User: What is the target?

Expert: It is a YigZ family protein from Bacillota, possibly just one domain of it.

User: And where does the binder sit?

Expert: On a surface made of two helices, a nearby loop and the edge of a sheet. The structures and binding changes discussed here all come from computation, not laboratory measurement.

User: These are the sequences, the binder being a 91-residue minibinder.

Target: MSKKDVYKTVKKQSQSLLIEKKSKFIANVKPVDNEDDALAFLNEMRSKYSDATHNVYAYVIDENNIFRYSDDGEPSGTAGMPVLDAIRKSGIVDVVVVVTRYFGGTLLGTGGLVHTYGASAKQGLIESEIVIRKLCDIVSVKVDYSLLGKMQHEIMTKGYLLEDTVYEDEVTFIISCPIDTTDNVIAEIINMTNAGAVCEKIDKKYVDVKEEEG

Starting binder: MLSFDEKMDILFEPLGGPYAPYIYYFFTQLQGEEAFFDPELMPDPELAEAIAERGKNRKFDPDEFFDALEEVFRSLGDEEALEFLRRLRNQ

How do they meet?

Expert: In the binder's first helix, Asp9 hydrogen-bonds to target Thr110, and Phe12 rests on target Gly77, Thr78 and Thr110. Its second helix lays Tyr24 across target Met81, Pro82, Asp85 and Val114. The binder loop that follows reaches target Phe67, Tyr69, Arg88 and Lys89. This design is the first reference, and each trial changes the binder of the best design so far.

User: What happens with Pro14→Leu/Gln31→Glu/Phe66→Tyr?

Expert: The variant is predicted to bind much more weakly, and the reference stands. None of these residues, in the binder's first, second and fourth helices, has a steady target contact beforehand. The variant cannot be placed reliably, so contacts do not explain the loss.

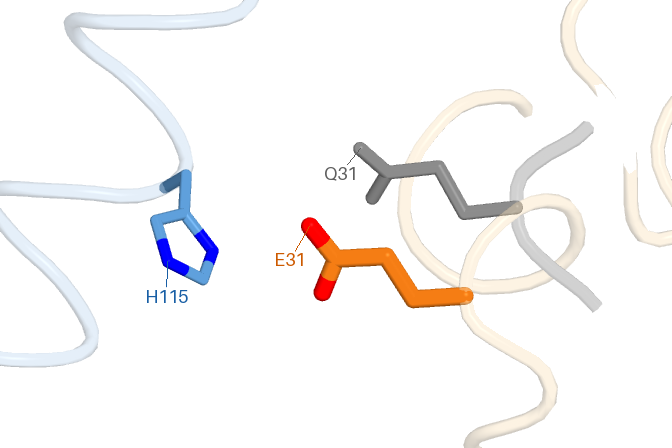
Gln31→Glu near target His115, with the old side chain gray, the new one orange and target residues blue. Each close-up shows one of several predicted models, with close polar atoms joined by dashes; the discussion ignores those that don't recur across predictions.

User: And Glu13→Phe/Ala35→Gly/Leu41→Arg?

Expert: This set is predicted to destabilize the complex severely and is dropped, with no dependable binding arrangement emerging. Glu13 and Ala35 have little contact to lose, but Leu41, in the binder's loop, nestles against target Phe67, Tyr69 and Met81. A charged arginine plausibly suits that oily patch poorly, though the other substitutions may contribute.

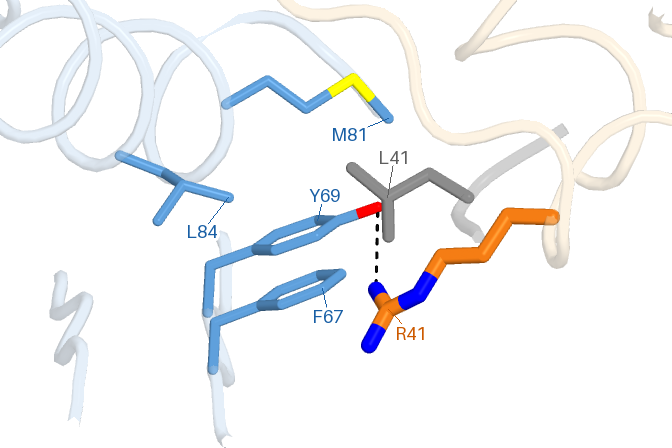
Leu41→Arg beside target Phe67, Tyr69, Met81 and Leu84.

User: How does Phe12→Leu/Phe36→Gln fare?

Expert: Predicted binding is far weaker, so both phenylalanines stay. Binder Phe12 covers the target's Gly77, Thr78 and Thr110, while Phe36 leans on target Arg88 and hydrogen-bonds through its backbone to Asp85. The variant's position is uncertain. Flat rings may cover these surfaces better than the smaller replacements, but the two effects cannot be separated.

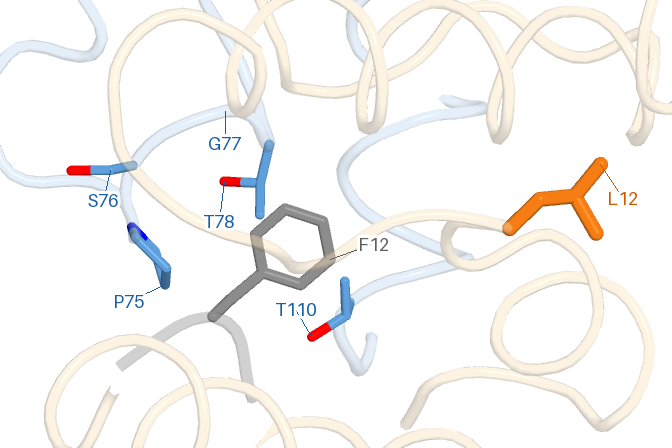
Phe12→Leu overlaid on the reference pose, near target Gly77, Thr78 and Thr110.

User: What about Pro21→Phe/Asp38→Ser?

Expert: The pair is predicted to bind far more weakly and is discarded. Binder Pro21, in the second helix, only grazes target Tyr69 and Met81, whereas Asp38 touches target Phe67 and forms a salt bridge with Arg88. No trustworthy pose results. Serine may be too short to reach the arginine, or phenylalanine too bulky for the proline's place.

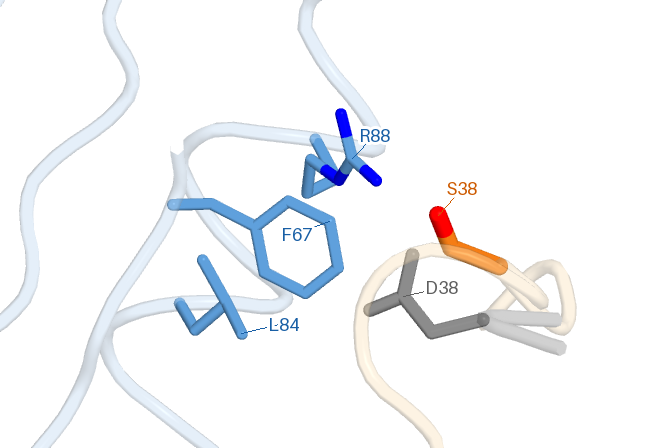
Asp38→Ser overlaid on the reference pose, near target Phe67, Leu84 and Arg88.

User: Next is Met8→Gln/Pro21→Val/Phe27→Met/Phe36→Leu.

Expert: These are predicted to destabilize the complex greatly, leaving no clear docking position, and none is kept. Binder Met8 and Pro21 touch the target only lightly. The likelier cost is the removal of two rings: Phe27 from target Gly111 and Val114, and Phe36 from target Arg88.

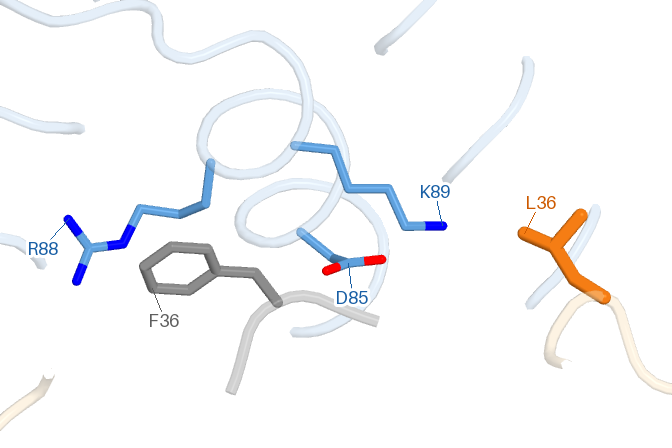
Phe36→Leu overlaid on the reference pose, near target Asp85, Arg88 and Lys89.

User: What does Phe27→Tyr/Ala35→Pro/Asp38→Asn/Phe66→Tyr do?

Expert: It is predicted to bind more tightly and becomes the reference. Binder Tyr27 keeps a ring on target Gly111 and Val114, and Asn38 replaces the salt bridge to target Arg88 with a hydrogen bond. Pro35 still only brushes the target, and Tyr66 has no steady contact. Binder Met8 now packs against target Thr110, and Phe36 against Lys89. Proline might stiffen the loop helpfully, but the gain belongs to the group.

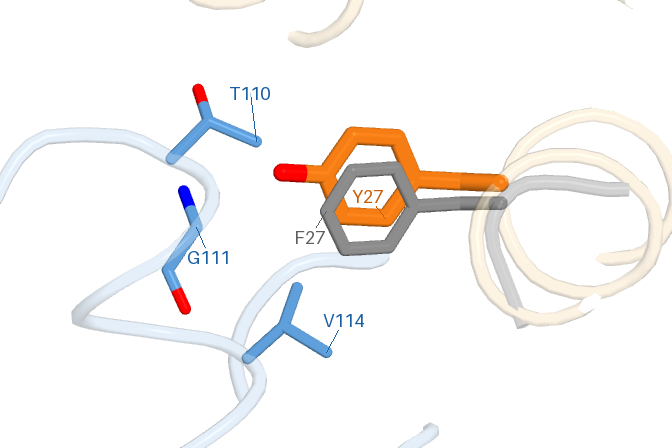
Phe27→Tyr beside target Thr110, Gly111 and Val114.

User: From there, what about Phe12→Tyr/Pro21→Asn/Tyr27→Leu/Pro35→Leu?

Expert: Predicted binding is weaker, and the reference holds. The binder adopts a different pose. Its Tyr12 hydrogen-bonds to the backbone of target Ser76 but no longer covers Gly77, and Asn21 settles against target Met81. Neither Leu27 nor Leu35 keeps a steady contact. Losing the ring over target Gly111 and Val114 may outweigh the new interactions.

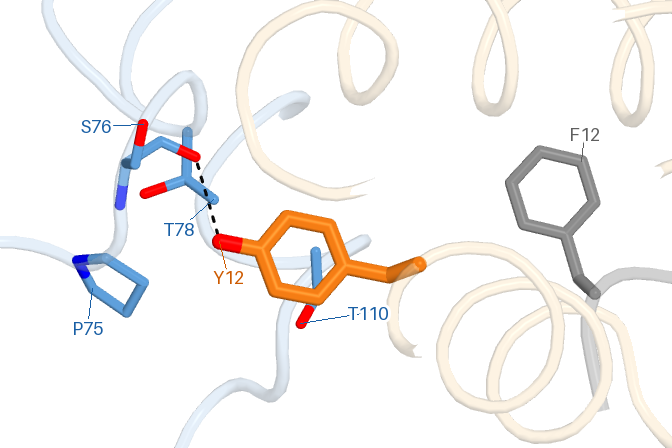
Phe12→Tyr near target Ser76, Thr78 and Thr110, with the old binder overlaid on the new pose.

User: And Glu34→Val/Phe36→Tyr/Glu40→Leu/Leu41→Ile, all in the loop?

Expert: They are predicted to destabilize the complex and are set aside. Val34 retains the backbone hydrogen bond to target Lys89, Leu40 still meets target Phe67, and Ile41 meets Phe67 and Tyr69. Binder Glu33 gains a salt bridge to Lys89. Tyr36 hydrogen-bonds to target Arg88 but stops packing against Lys89, and binder Asn38 loses its own bond to Arg88. That exchange of partners may be unfavorable.

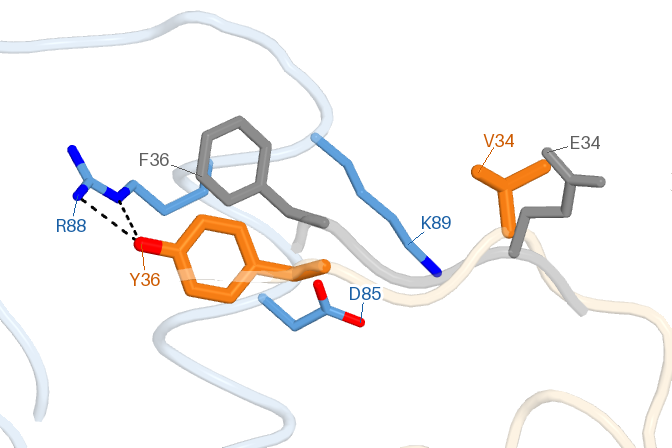
Phe36→Tyr and Glu34→Val beside target Asp85, Arg88 and Lys89.

User: What comes of Thr28→Met/Met42→Tyr?

Expert: Predicted binding is much stronger, making this the new reference. Neither position has a steady contact beforehand. Afterwards Met28, in the second helix, just reaches target Lys89 and Val114, while Tyr42 in the loop still has none. Binder Glu33 gains a salt bridge to target Lys89 and Asn38 packs against target Phe67, although Phe36 stops packing against Lys89. These modest changes hardly explain so large a gain; better support for the loop is one possibility.

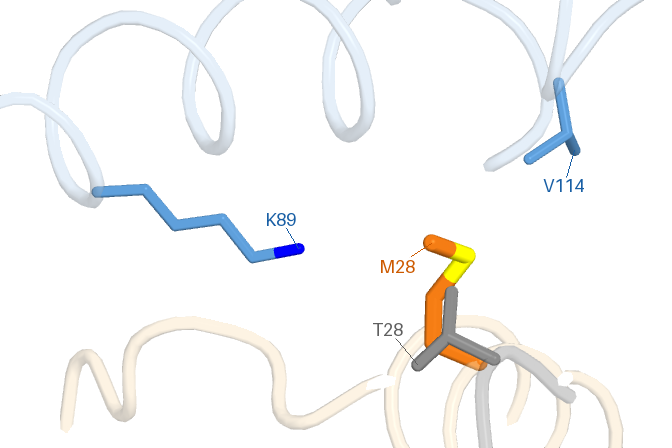
Thr28→Met near target Lys89 and Val114.

User: How about Gly16→Pro/Tyr27→Ala/Glu33→Ile/Leu41→Asn?

Expert: This variant is predicted to bind much more weakly, has no convincing placement and is dropped. It removes the binder's ring over target Gly111 and Val114 and its acid beside target Lys89, and makes Leu41 polar where it faces target Phe67, Tyr69 and Met81. Proline could also distort the first helix near target Ser76. Any of these might be responsible.

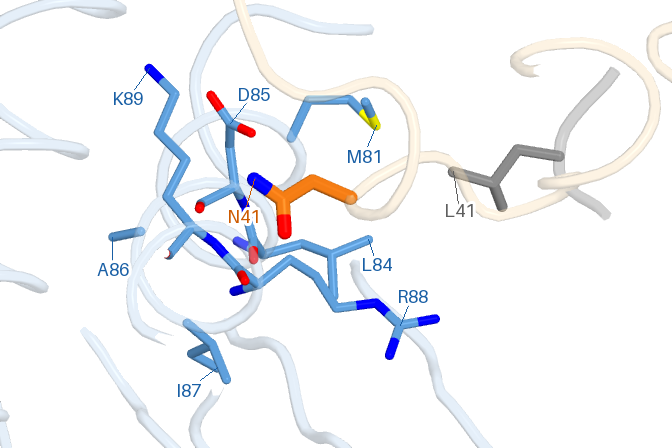
Leu41→Asn overlaid on the reference pose, near target Met81, Leu84, Asp85 and Arg88.

User: And Phe12→Met/Glu13→Asp/Phe36→Leu?

Expert: The complex is predicted to be strongly destabilized, so the reference remains. Binder Glu13 merely skims target Pro75, but the phenylalanines cover target Gly77, Thr78, Thr110 and Arg88. The new pose is unreliable. As when these two were replaced together before, the result suggests that at least one needs its ring, since here even hydrophobic replacements fall short.

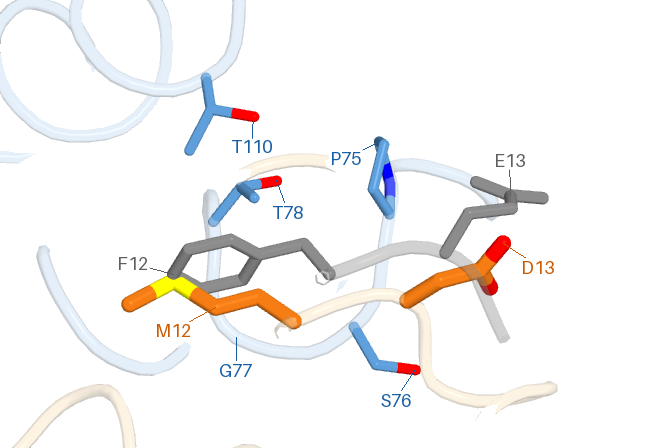
Phe12→Met and Glu13→Asp overlaid on the reference pose, near target Pro75, Gly77, Thr78 and Thr110.

User: What is the result of Glu34→Gln/Pro35→Tyr/Asn38→Trp/Glu40→Phe?

Expert: Predicted binding is far weaker, and these are not carried forward. Trp38 spreads over target Val60, Phe67, Leu84 and Arg88, Phe40 stays on Phe67, and Gln34 makes a backbone hydrogen bond to target Lys89. Tyr35 only grazes target Asp85. However, position 38 loses its hydrogen bond to Arg88, and binder Glu33 its salt bridge to Lys89. Extra bulk apparently cannot replace those polar pairings.

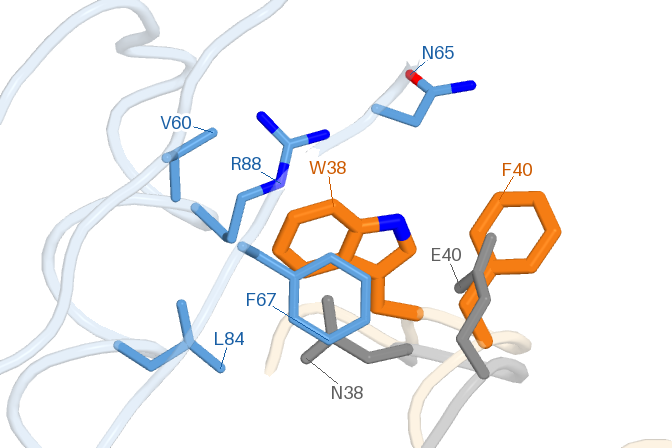
Asn38→Trp and Glu40→Phe beside target Val60, Phe67, Leu84 and Arg88.

User: What about Glu34→Asp/Glu40→Leu?

Expert: The pair is predicted to bind more weakly, leaving the reference in place. Binder position 34 touches target Lys89 lightly and position 40 rests on target Phe67, both before and after, so the contacts offer no explanation. Losing a negative charge in a loop near the target's Arg88 and Lys89 might matter.

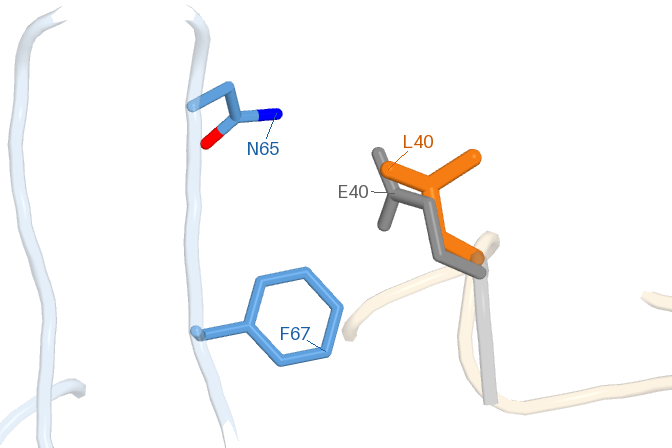
Glu40→Leu beside target Asn65 and Phe67.

User: And Ala20→Gly/Pro35→Ala/Asn38→Asp?

Expert: These are predicted to destabilize the complex and are not kept. Gly20 only brushes target Ser76 and Gly77, where alanine packs against Ser76, and Ala35 slips away from target Lys89. Asp38 restores the salt bridge to target Arg88, and binder Glu34 gains a backbone bond to Lys89. But binder Glu33 loses its bridge to Lys89, and Met8 its packing on target Thr110. Two substitutions undo earlier accepted ones, which suggests that Pro35, Asn38 or both help.

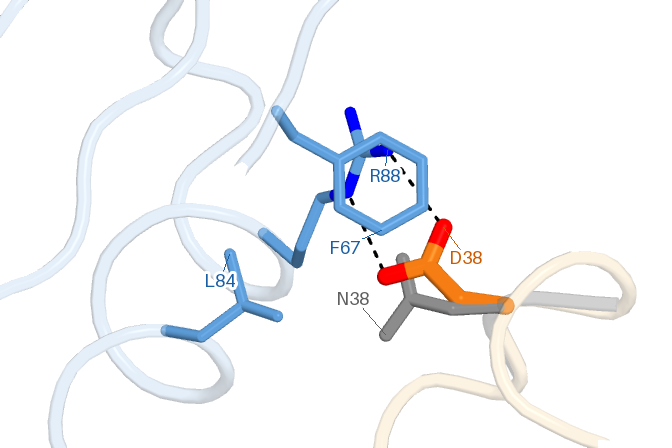
Asn38→Asp beside target Phe67, Leu84 and Arg88.

User: How does Pro14→Glu/Ala20→Gly/Gln31→Glu fare?

Expert: It is predicted to stabilize the complex and takes over as the reference. Binder Glu31, previously a glutamine without steady contact, packs against target His115 and hydrogen-bonds to it, a natural pairing for a carboxylate. Gly20 again lightly touches target Ser76 and Gly77, while binder Tyr24 now reaches Gly77 and Met8 loses its packing on target Thr110. Glu14 has no steady contact but may suit a helix better than proline. Glu31 and Gly20 each appeared in a set with weaker predicted binding, so their companions evidently matter.

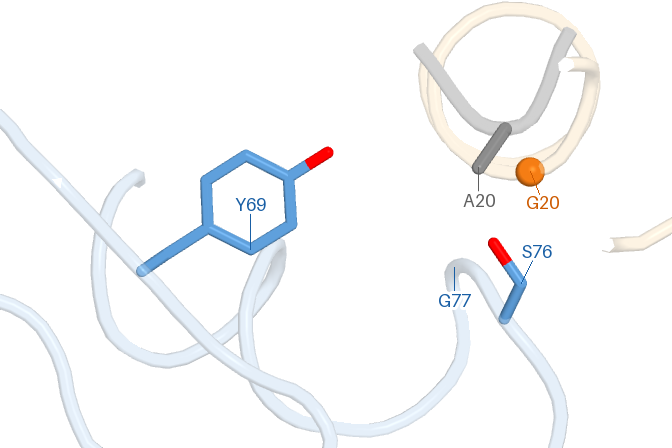
Ala20→Gly near target Tyr69, Ser76 and Gly77.

User: What happens with Asp9→Ser/Tyr24→Glu/Glu40→Trp?

Expert: Predicted binding is much weaker, with no credible pose, and the reference stands. Binder Asp9 makes several hydrogen bonds to target Thr110, Tyr24 spans target Gly77, Met81, Pro82, Asp85 and Val114, and Glu40 rests on target Phe67. Glutamate at 24 would put a negative charge on a largely nonpolar patch beside acidic Asp85. That is a plausible cause, though the other substitutions could share it.

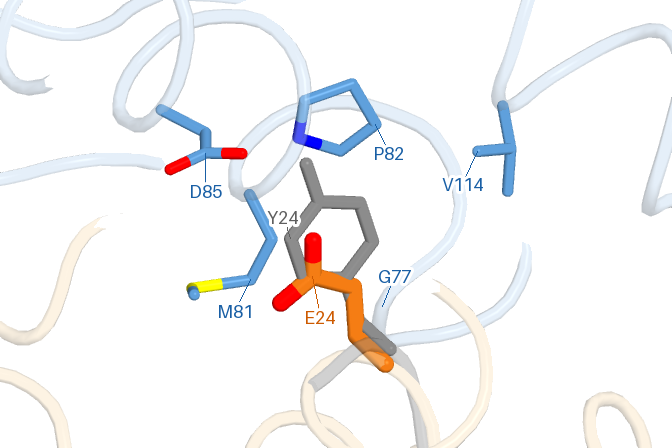
Tyr24→Glu overlaid on the reference pose, near target Met81, Pro82, Asp85 and Val114.

User: Which design is best overall?

Expert: The one carrying Pro14→Glu/Ala20→Gly/Phe27→Tyr/Thr28→Met/Gln31→Glu/Ala35→Pro/Asp38→Asn/Met42→Tyr/Phe66→Tyr. It is predicted to bind much more tightly than the starting design, with a confidently modelled interface.

Final binder: MLSFDEKMDILFEELGGPYGPYIYYFYMQLEGEEPFFNPELYPDPELAEAIAERGKNRKFDPDEFYDALEEVFRSLGDEEALEFLRRLRNQ

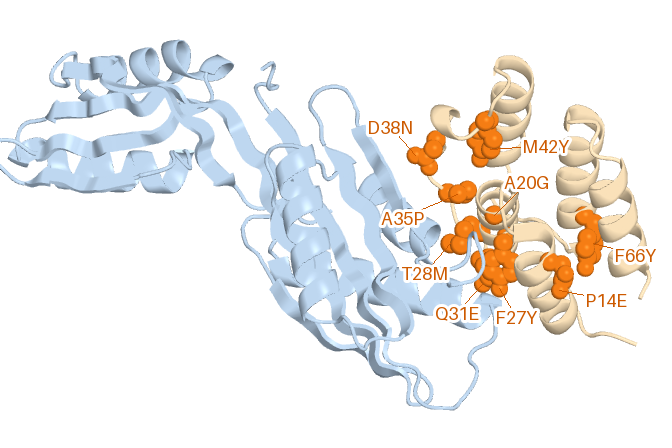
The whole final complex, with the target pale blue, the binder pale orange and side chains that differ from the start as orange spheres.

User: So what does this target want from a binder?

Expert: Every trial combines substitutions, so individual preferences are inferences. The predictions favor aromatic rings at four binder positions: Phe12 over the target's Gly77, Thr78 and Thr110, Tyr24 over Met81 and Pro82, Tyr27 over Gly111 and Val114, and Phe36 against Arg88. Hydrophobic binder Leu41 suits target Phe67 and Met81.

Around these they favor polar partners: binder Asp9 for target Thr110, Glu31 for His115, Glu33 for Lys89 and Asn38 for Arg88, with Glu40 retained against Phe67. Binder Met28 and Tyr42 are worth keeping together despite their scant contact.

The predictions disfavor sets that remove those rings, make position 41 polar or charged, or swap the loop's polar residues for bulky hydrophobic ones.